# Minibinder mutants against a Flavobacterium ABC-three component system protein

The target is an ABC-three component system protein from Flavobacterium, possibly just one domain of it: METGHSLKDVNAGNDIVFGDKKTVENHIHQTNKSRLSSLFEKLNSEFDNKEEIIGLIDDLQRYTVQRDVIGLEQKLLEGNRKDLIDDAIWLKEEYYKKLTKYQLYQSAQKIQAHLLASILERFRNKIYPLIISEADDITVSSAISEEIVRPLVSLIEQEGLEDNILGFSATDIEGMIYYLTGRCHIKWT

Starting minibinder: MTLSQLAMIADDLESKEDRQEFLDRVKEVLEEAEREGLSEDEVIDRAFEILRDIREKSKEKNQ

In silico complex, binder last:
Amino acid sequence: METGHSLKDVNAGNDIVFGDKKTVENHIHQTNKSRLSSLFEKLNSEFDNKEEIIGLIDDLQRYTVQRDVIGLEQKLLEGNRKDLIDDAIWLKEEYYKKLTKYQLYQSAQKIQAHLLASILERFRNKIYPLIISEADDITVSSAISEEIVRPLVSLIEQEGLEDNILGFSATDIEGMIYYLTGRCHIKWT
Amino acid sequence: MTLSQLAMIADDLESKEDRQEFLDRVKEVLEEAEREGLSEDEVIDRAFEILRDIREKSKEKNQ
Repeated sequence: METGHSLKDVNAGNDIVFGDKKTVENHIHQTNKSRLSSLFEKLNSEFDNKEEIIGLIDDLQRYTVQRDVIGLEQKLLEGNRKDLIDDAIWLKEEYYKKLTKYQLYQSAQKIQAHLLASILERFRNKIYPLIISEADDITVSSAISEEIVRPLVSLIEQEGLEDNILGFSATDIEGMIYYLTGRCHIKWT
Repeated sequence: MTLSQLAMIADDLESKEDRQEFLDRVKEVLEEAEREGLSEDEVIDRAFEILRDIREKSKEKNQ
């Protein structure tokens, strides 16, 4: 079983864990960590100790694969979203810079793979049905904000450490959407 | 940062010729970074400038 701690903390350090009072007081255990929270902790350690890796893990590499020759601009044009193109190019590039910089850290790669997978699932299930049913642009953009951007920013704020080095914001989540669009993992038609 | 780590940016380029040009130009940036102490952010920014330049020239050539 893989825990939410570092390997050293599998049993939570000074685990005064289950005296009667501990059990009674435990609404949400601070040591009960999600996989994402544990990855943010590992990332800070990897960064501080310069624990770098070479190459992309399989889980991230699958999203970097170009599935089609048609790029971001053409995908948005085909989806009748010429209005998004200028911002999408900039947002994608800013995210791509972070992907490039933080590929050095295994936990940063895993965090990004987790977020990209969530974005893809949410887009396919919550946004794409609106697009193919020809919902207007405001409806689609509102759904992207409500179903993807705001929940994932909230997730990062909840799970990330105060000073995590990735610094993902709403614009980075938007950049991930457009990165996936340009790699043809997301469709707008 | 190493050349191989920046090489993933070249995945946006379709032709082998364009990818090789990217790698050659980024190698020069890395040499300059070592001599002049460029930050990782500056190196990455320069690499994306190179990417944009190569992509733009490739579009003009194919039109």

All structures and effects here come from computational assessment of the interface, and none from experiment.

## Helices 1 and 3 along target residues 92–104

The binder mutant I9L+D12L ranks far worse than the starting design. Originally, I9 rests against target T100, while D12 lies on target Y96 and forms salt bridges with target K92 and R183. The mutant has no reliable pose. Leucine cannot replace those charge pairs, though either change could be responsible.

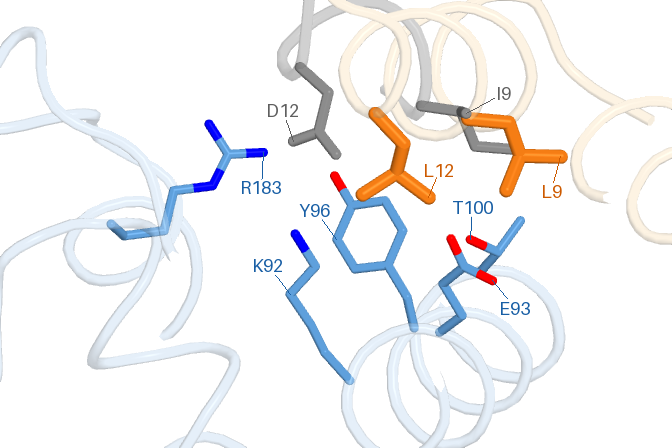
I9L+D12L near target K92, Y96, T100 and R183, with old side chains gray, new ones orange and target residues blue. Only one of the repeated predictions is pictured each time, with dashes for its possible hydrogen bonds; the discussion ignores those that don't recur across predictions.

E40F+D41I leaves the ranking about the same, so the starting design stays. E40 only grazes the target, whereas F40 packs against its K101, Q103 and L104. I41 still touches K101 but gives up the salt bridge. The pose shifts: binder D45 picks up K101, and Q5 loses target Q103. Gains and losses seem to cancel.

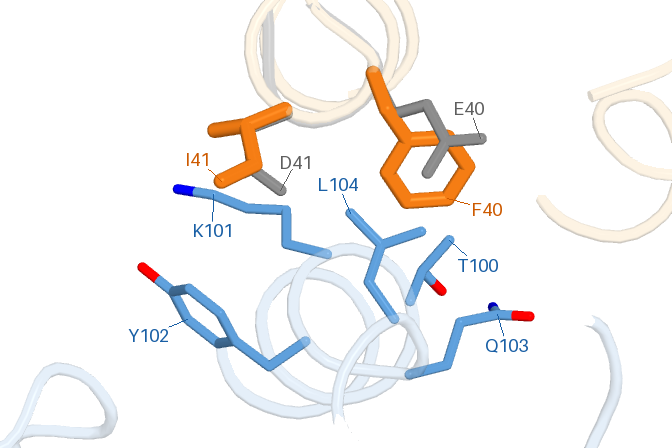
E40F+D41I near target K101, Q103 and L104, with the old binder overlaid on the new pose.

F48R is strongly disfavored by the calculation. F48 lies across target E93, Y96 and K97, and with arginine there is no dependable placement. Presumably a positive charge beside K97 is a poor substitute for a ring that covers the tyrosine and the neighboring side-chain stems.

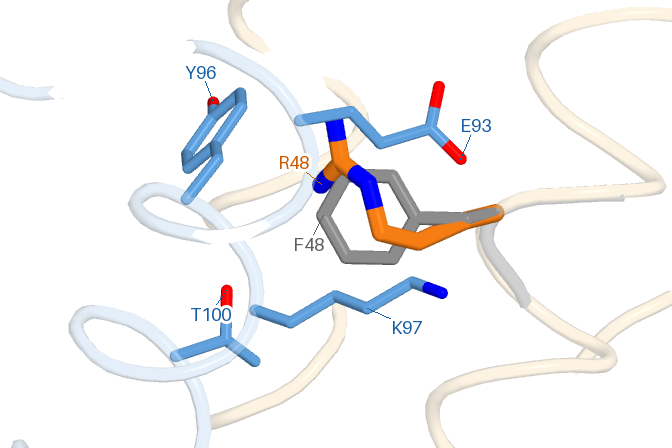
F48R on the earlier pose, beside target E93, Y96 and K97.

For Q5D+F48T, the predicted effect is roughly neutral, and neither change is kept. D5 retains the backbone hydrogen bond to target Q103 but no longer packs against Q103 or L104. T48 reaches only target K97. Meanwhile, binder D11 gains a salt bridge to target R183 and I44 meets target T100, which may compensate. So the ring at 48 is not indispensable in every setting.

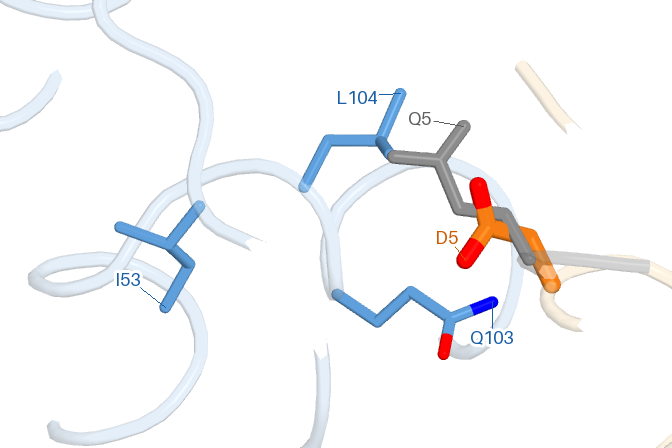
Q5D beside target Q103 and L104.

With Q5V, the modelled interaction gets stronger, making this the best design so far. Valine preserves glutamine's backbone hydrogen bond to target Q103 and its packing on Q103 and L104, and also touches T100. A compact nonpolar group probably suits this patch better than a flexible amide. Elsewhere, binder D12 trades its salt bridge with target K92 for a hydrogen bond to Y96.

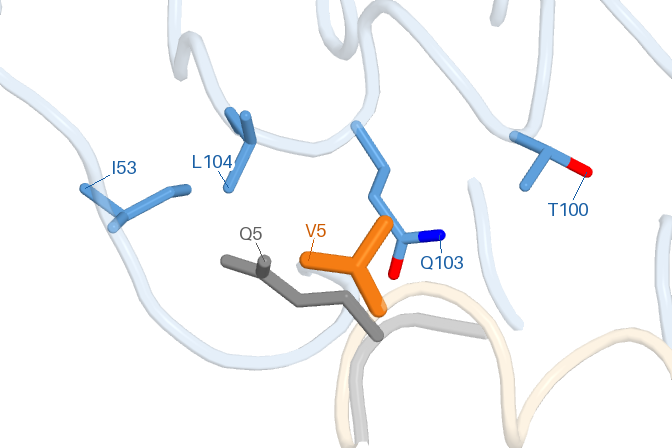
Q5V among target T100, Q103 and L104.

R52D+R55L, made on the Q5V design, ranks much worse and gives no convincing pose. Leucine removes the positive charge that R55 holds near target K92, which might seem helpful. However, R52 forms a salt bridge with target E93, and aspartate would put acid against acid, a plausible cause of the drop.

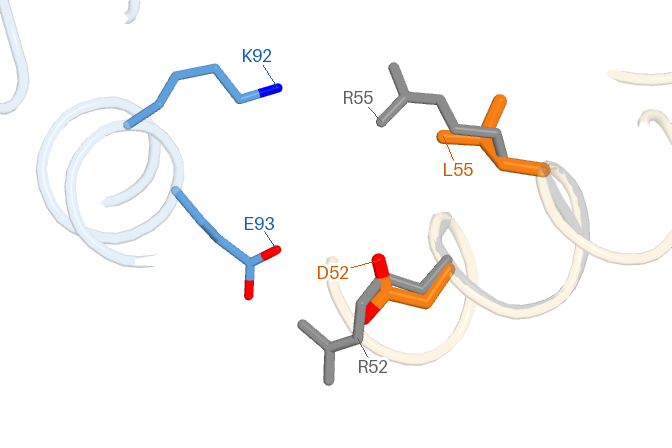
R52D+R55L on the earlier pose, near target K92 and E93.

The calculation favors M8F+E40D, which joins Q5V in the best design so far. F8 keeps methionine's contacts with target L56, Y96, L99 and T100, adds T64, and makes a backbone hydrogen bond to Y96. Binder I9 and D11 gain backbone hydrogen bonds to target Y96 and R183, respectively, and D12 recovers target K92. Since D40 has no lasting contact, filling this largely hydrophobic pocket is the likelier explanation, though the changes are not tested separately.

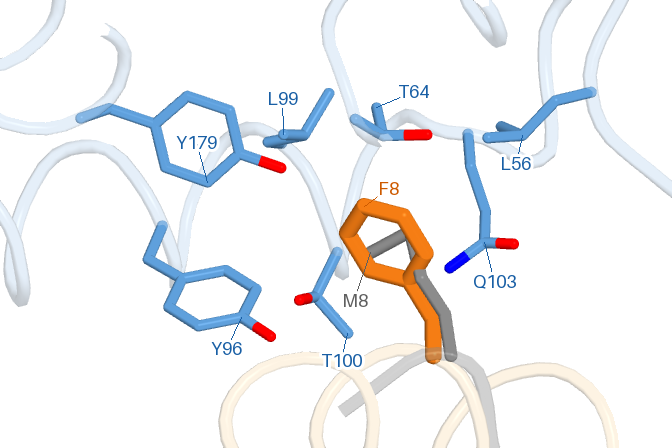
M8F among target L56, T64, Y96, L99 and T100.

## Helix 3 at target E93 and K97, and helix 1 at Y96

F48K has a large negative predicted effect. The ring's contacts with target E93, Y96 and K97 give way to an uncertain pose. Lysine could in principle pair with E93, but as with arginine, a long cation appears unsuitable this close to K97.

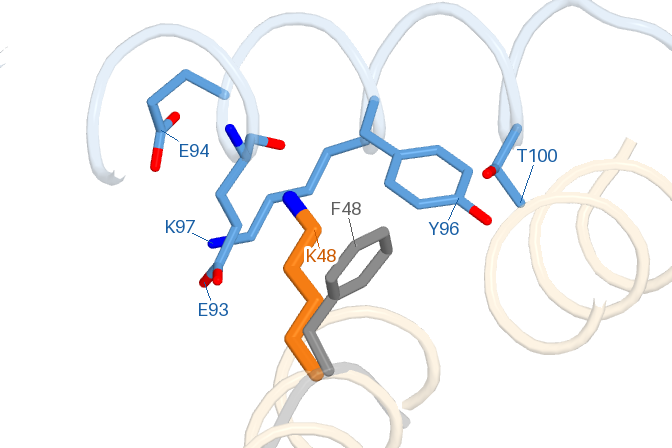
F48K on the earlier pose, beside target E93, Y96 and K97.

D45E+R52W weakens the modelled interaction considerably. E45 maintains the salt bridge to target K97, while W52 merely leans on target E93, where arginine paired with its charge. Binder R55 takes over that pairing, but V5, F8 and I9 all lose their backbone hydrogen bonds to the target. The disturbance apparently extends to helix 1.

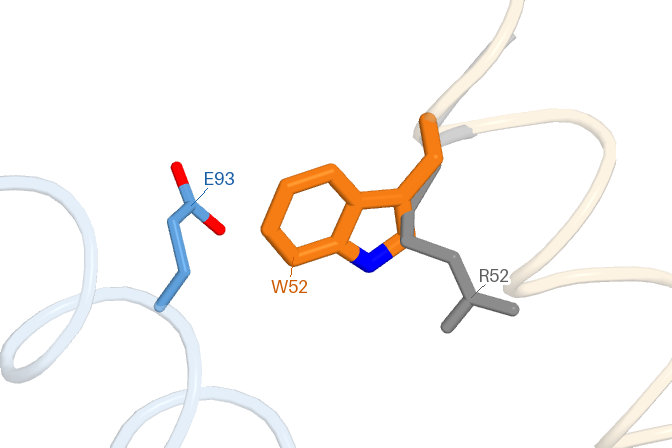
R52W at target E93, with the old binder overlaid on the new pose.

I9L+I44E also ranks far below the best design so far, with no trustworthy pose. I9 contributes packing on target T100 and a backbone hydrogen bond to Y96, and I44 sits against target K97 and K101. Glutamate looks complementary to those lysines, but their hydrocarbon stems may need a nonpolar partner. I9L could equally be the problem.

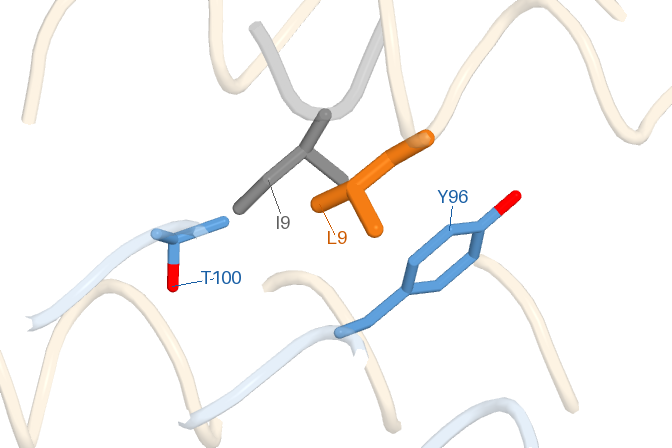
I9L beside target Y96 and T100.

The predicted effect of F8Y+F48W is strongly negative, and the binder finds no settled position. Both phenylalanines contact target Y96. Tyrosine would bring a hydroxyl toward target L56 and L99, and tryptophan would need more room between E93 and K97. Either may spoil the fit.

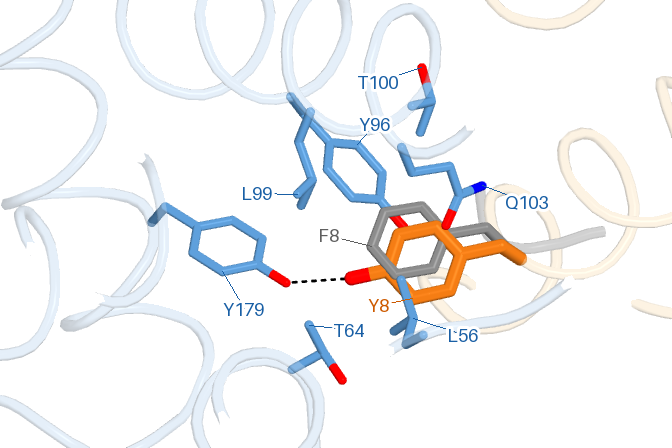
F8Y among target L56, T64, Y96, L99 and T100.

F48N+R52K is heavily disfavored, again without a credible pose. Asparagine offers little of the ring's nonpolar surface to target Y96 and K97. Lysine keeps the charge that pairs with target E93, but has less reach and fewer hydrogen-bond donors than arginine. Their separate costs are unknown.

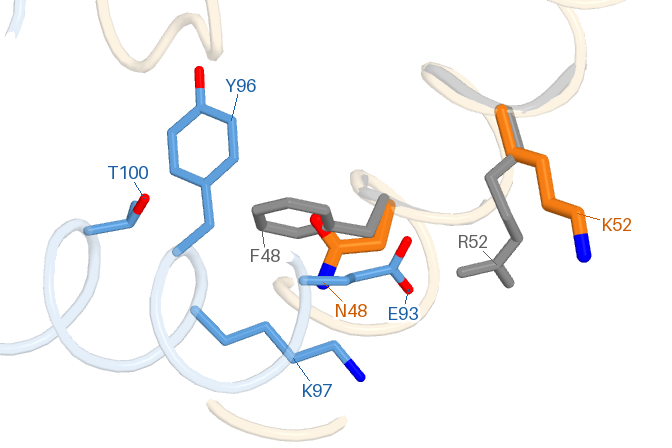
F48N+R52K on the earlier pose, near target E93, Y96 and K97.

V5I+F48N ranks far worse too, and its placement is unresolved. V5I adds just one carbon at the contact with target Q103, while F48N again takes the ring off target E93, Y96 and K97. Its presence in both mutants makes asparagine the main suspect, without proving it.

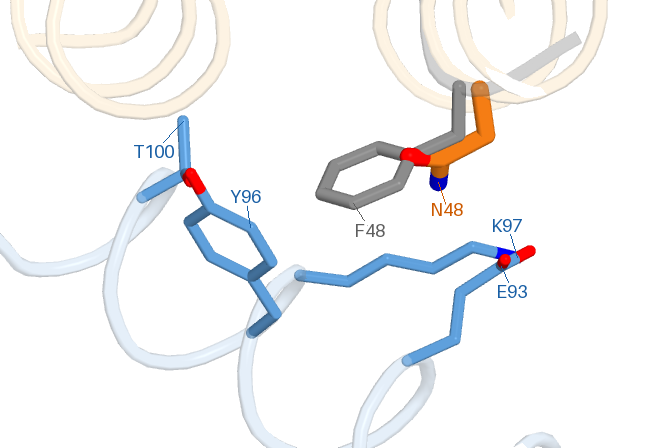
F48N on the earlier pose, beside target E93, Y96 and K97.

## Helix 1 and the adjoining loop

With V5L+D12V, the modelled interaction gets much weaker and the binder adopts a different pose. Position 5 moves from target Q103 to E93 and Y96, while position 12 leaves target K92, R183 and Y96 for L104. Losing the aspartate's salt bridges may remove what orients the helix.

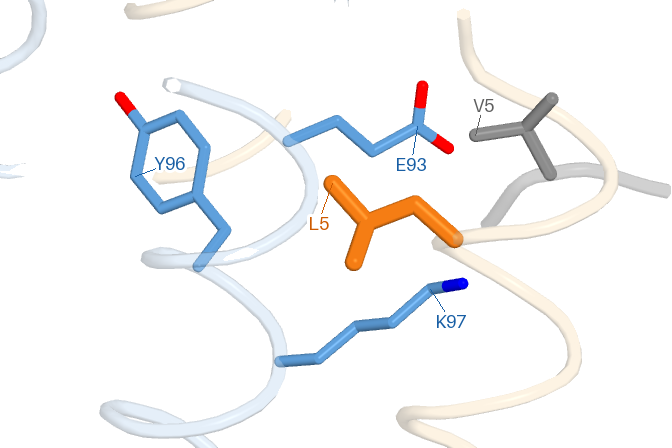
V5L near target E93, Y96 and K97, with the old binder overlaid on the new pose.

I9F alone is enough to rank far worse. The ring still touches target T100 and now packs on Y96, but the backbone hydrogen bond to Y96 disappears. Extra bulk may keep the helix from seating closely, so added packing need not be a gain.

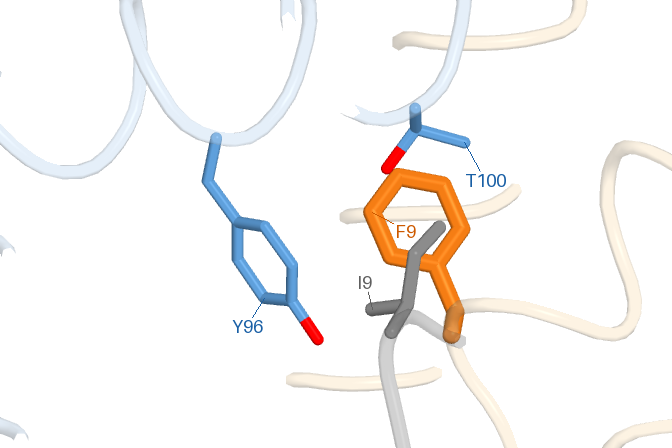
I9F beside target Y96 and T100.

F8L+E60R has a positive predicted effect and becomes the best design so far. L8 retains the backbone hydrogen bond to target Y96 and the packing on L99, but drops the ring's other contacts, including L56 and T64. Position 60 has no persistent target contact before or after. The contacts don't explain this gain, and neither change can be credited alone.

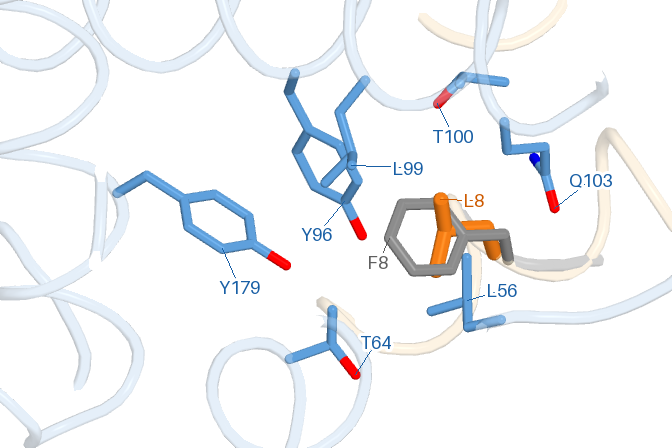
F8L among target L56, T64, Y96, L99 and T100.

Made on that design, V5A+D12T is strongly disfavored and yields no reliable pose. Alanine offers less surface than valine to target Q103 and L104, and threonine cannot form aspartate's salt bridges with target K92 and R183. Both losses could contribute.

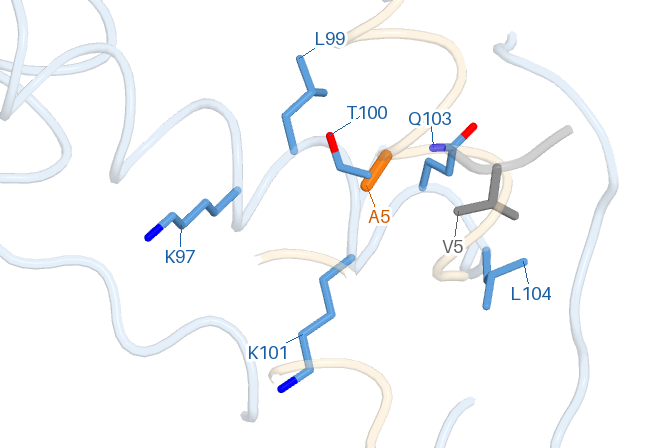
V5A on the earlier pose, near target T100, Q103 and L104.

I9Y+E14L ranks much worse, with the binder's position left uncertain. Tyrosine puts another large ring where I9 meets target Y96 and T100, echoing I9F. Leucine replaces the loop residue E14, which touches target V69, and its own effect cannot be separated out.

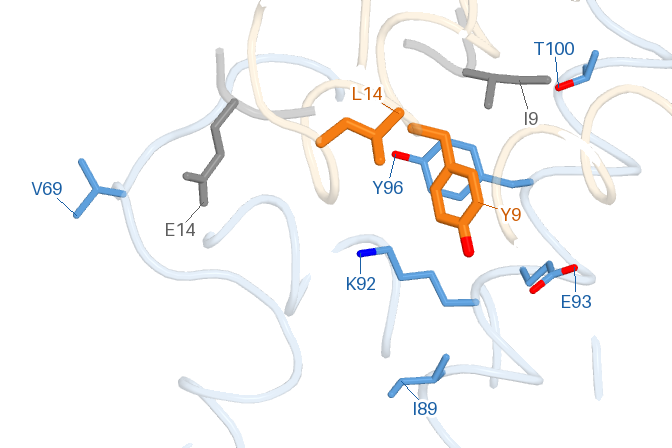
I9Y+E14L near target V69, Y96 and T100.

## The interface as a whole

The best design overall is Q5V+M8L+E40D+E60R relative to the start. It ranks far better than the starting design and has a confidently predicted interface: MTLSVLALIADDLESKEDRQEFLDRVKEVLEEAEREGLSDDEVIDRAFEILRDIREKSKRKNQ

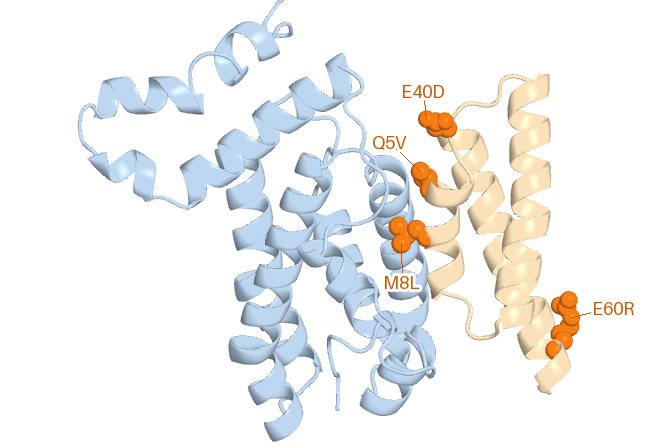
The final complex, with the target pale blue, the binder pale orange and side chains that differ from the start as orange spheres.

The predictions favor a nonpolar center around target Y96, L99 and T100, bordered by complementary charges. On binder helix 1, that means valine at 5 against target Q103 and L104, leucine or phenylalanine at 8, and isoleucine at 9. Backbone hydrogen bonds to target Y96 and Q103 accompany every improvement. On helix 3, they favor keeping I44 against target K97 and K101, and F48 across E93, Y96 and K97, although threonine at 48 is tolerated alongside Q5D.

Around that center, the favored design pairs binder D12 with target K92 and R183, D41 with K101, D45 with K97, R52 with E93, and K59 with E73. Every mutant replacing D12 or R52 ranks far worse, though each also carries a second change. Positions 40 and 41 appear more forgiving, and neither D40 nor R60 makes a steady target contact.

The clearest things to avoid, according to the predictions, are a positive charge at 48 and an aromatic ring at 9. Contact number alone is a poor guide: I9F adds packing and ranks far worse, while F8L+E60R sheds packing and ranks better.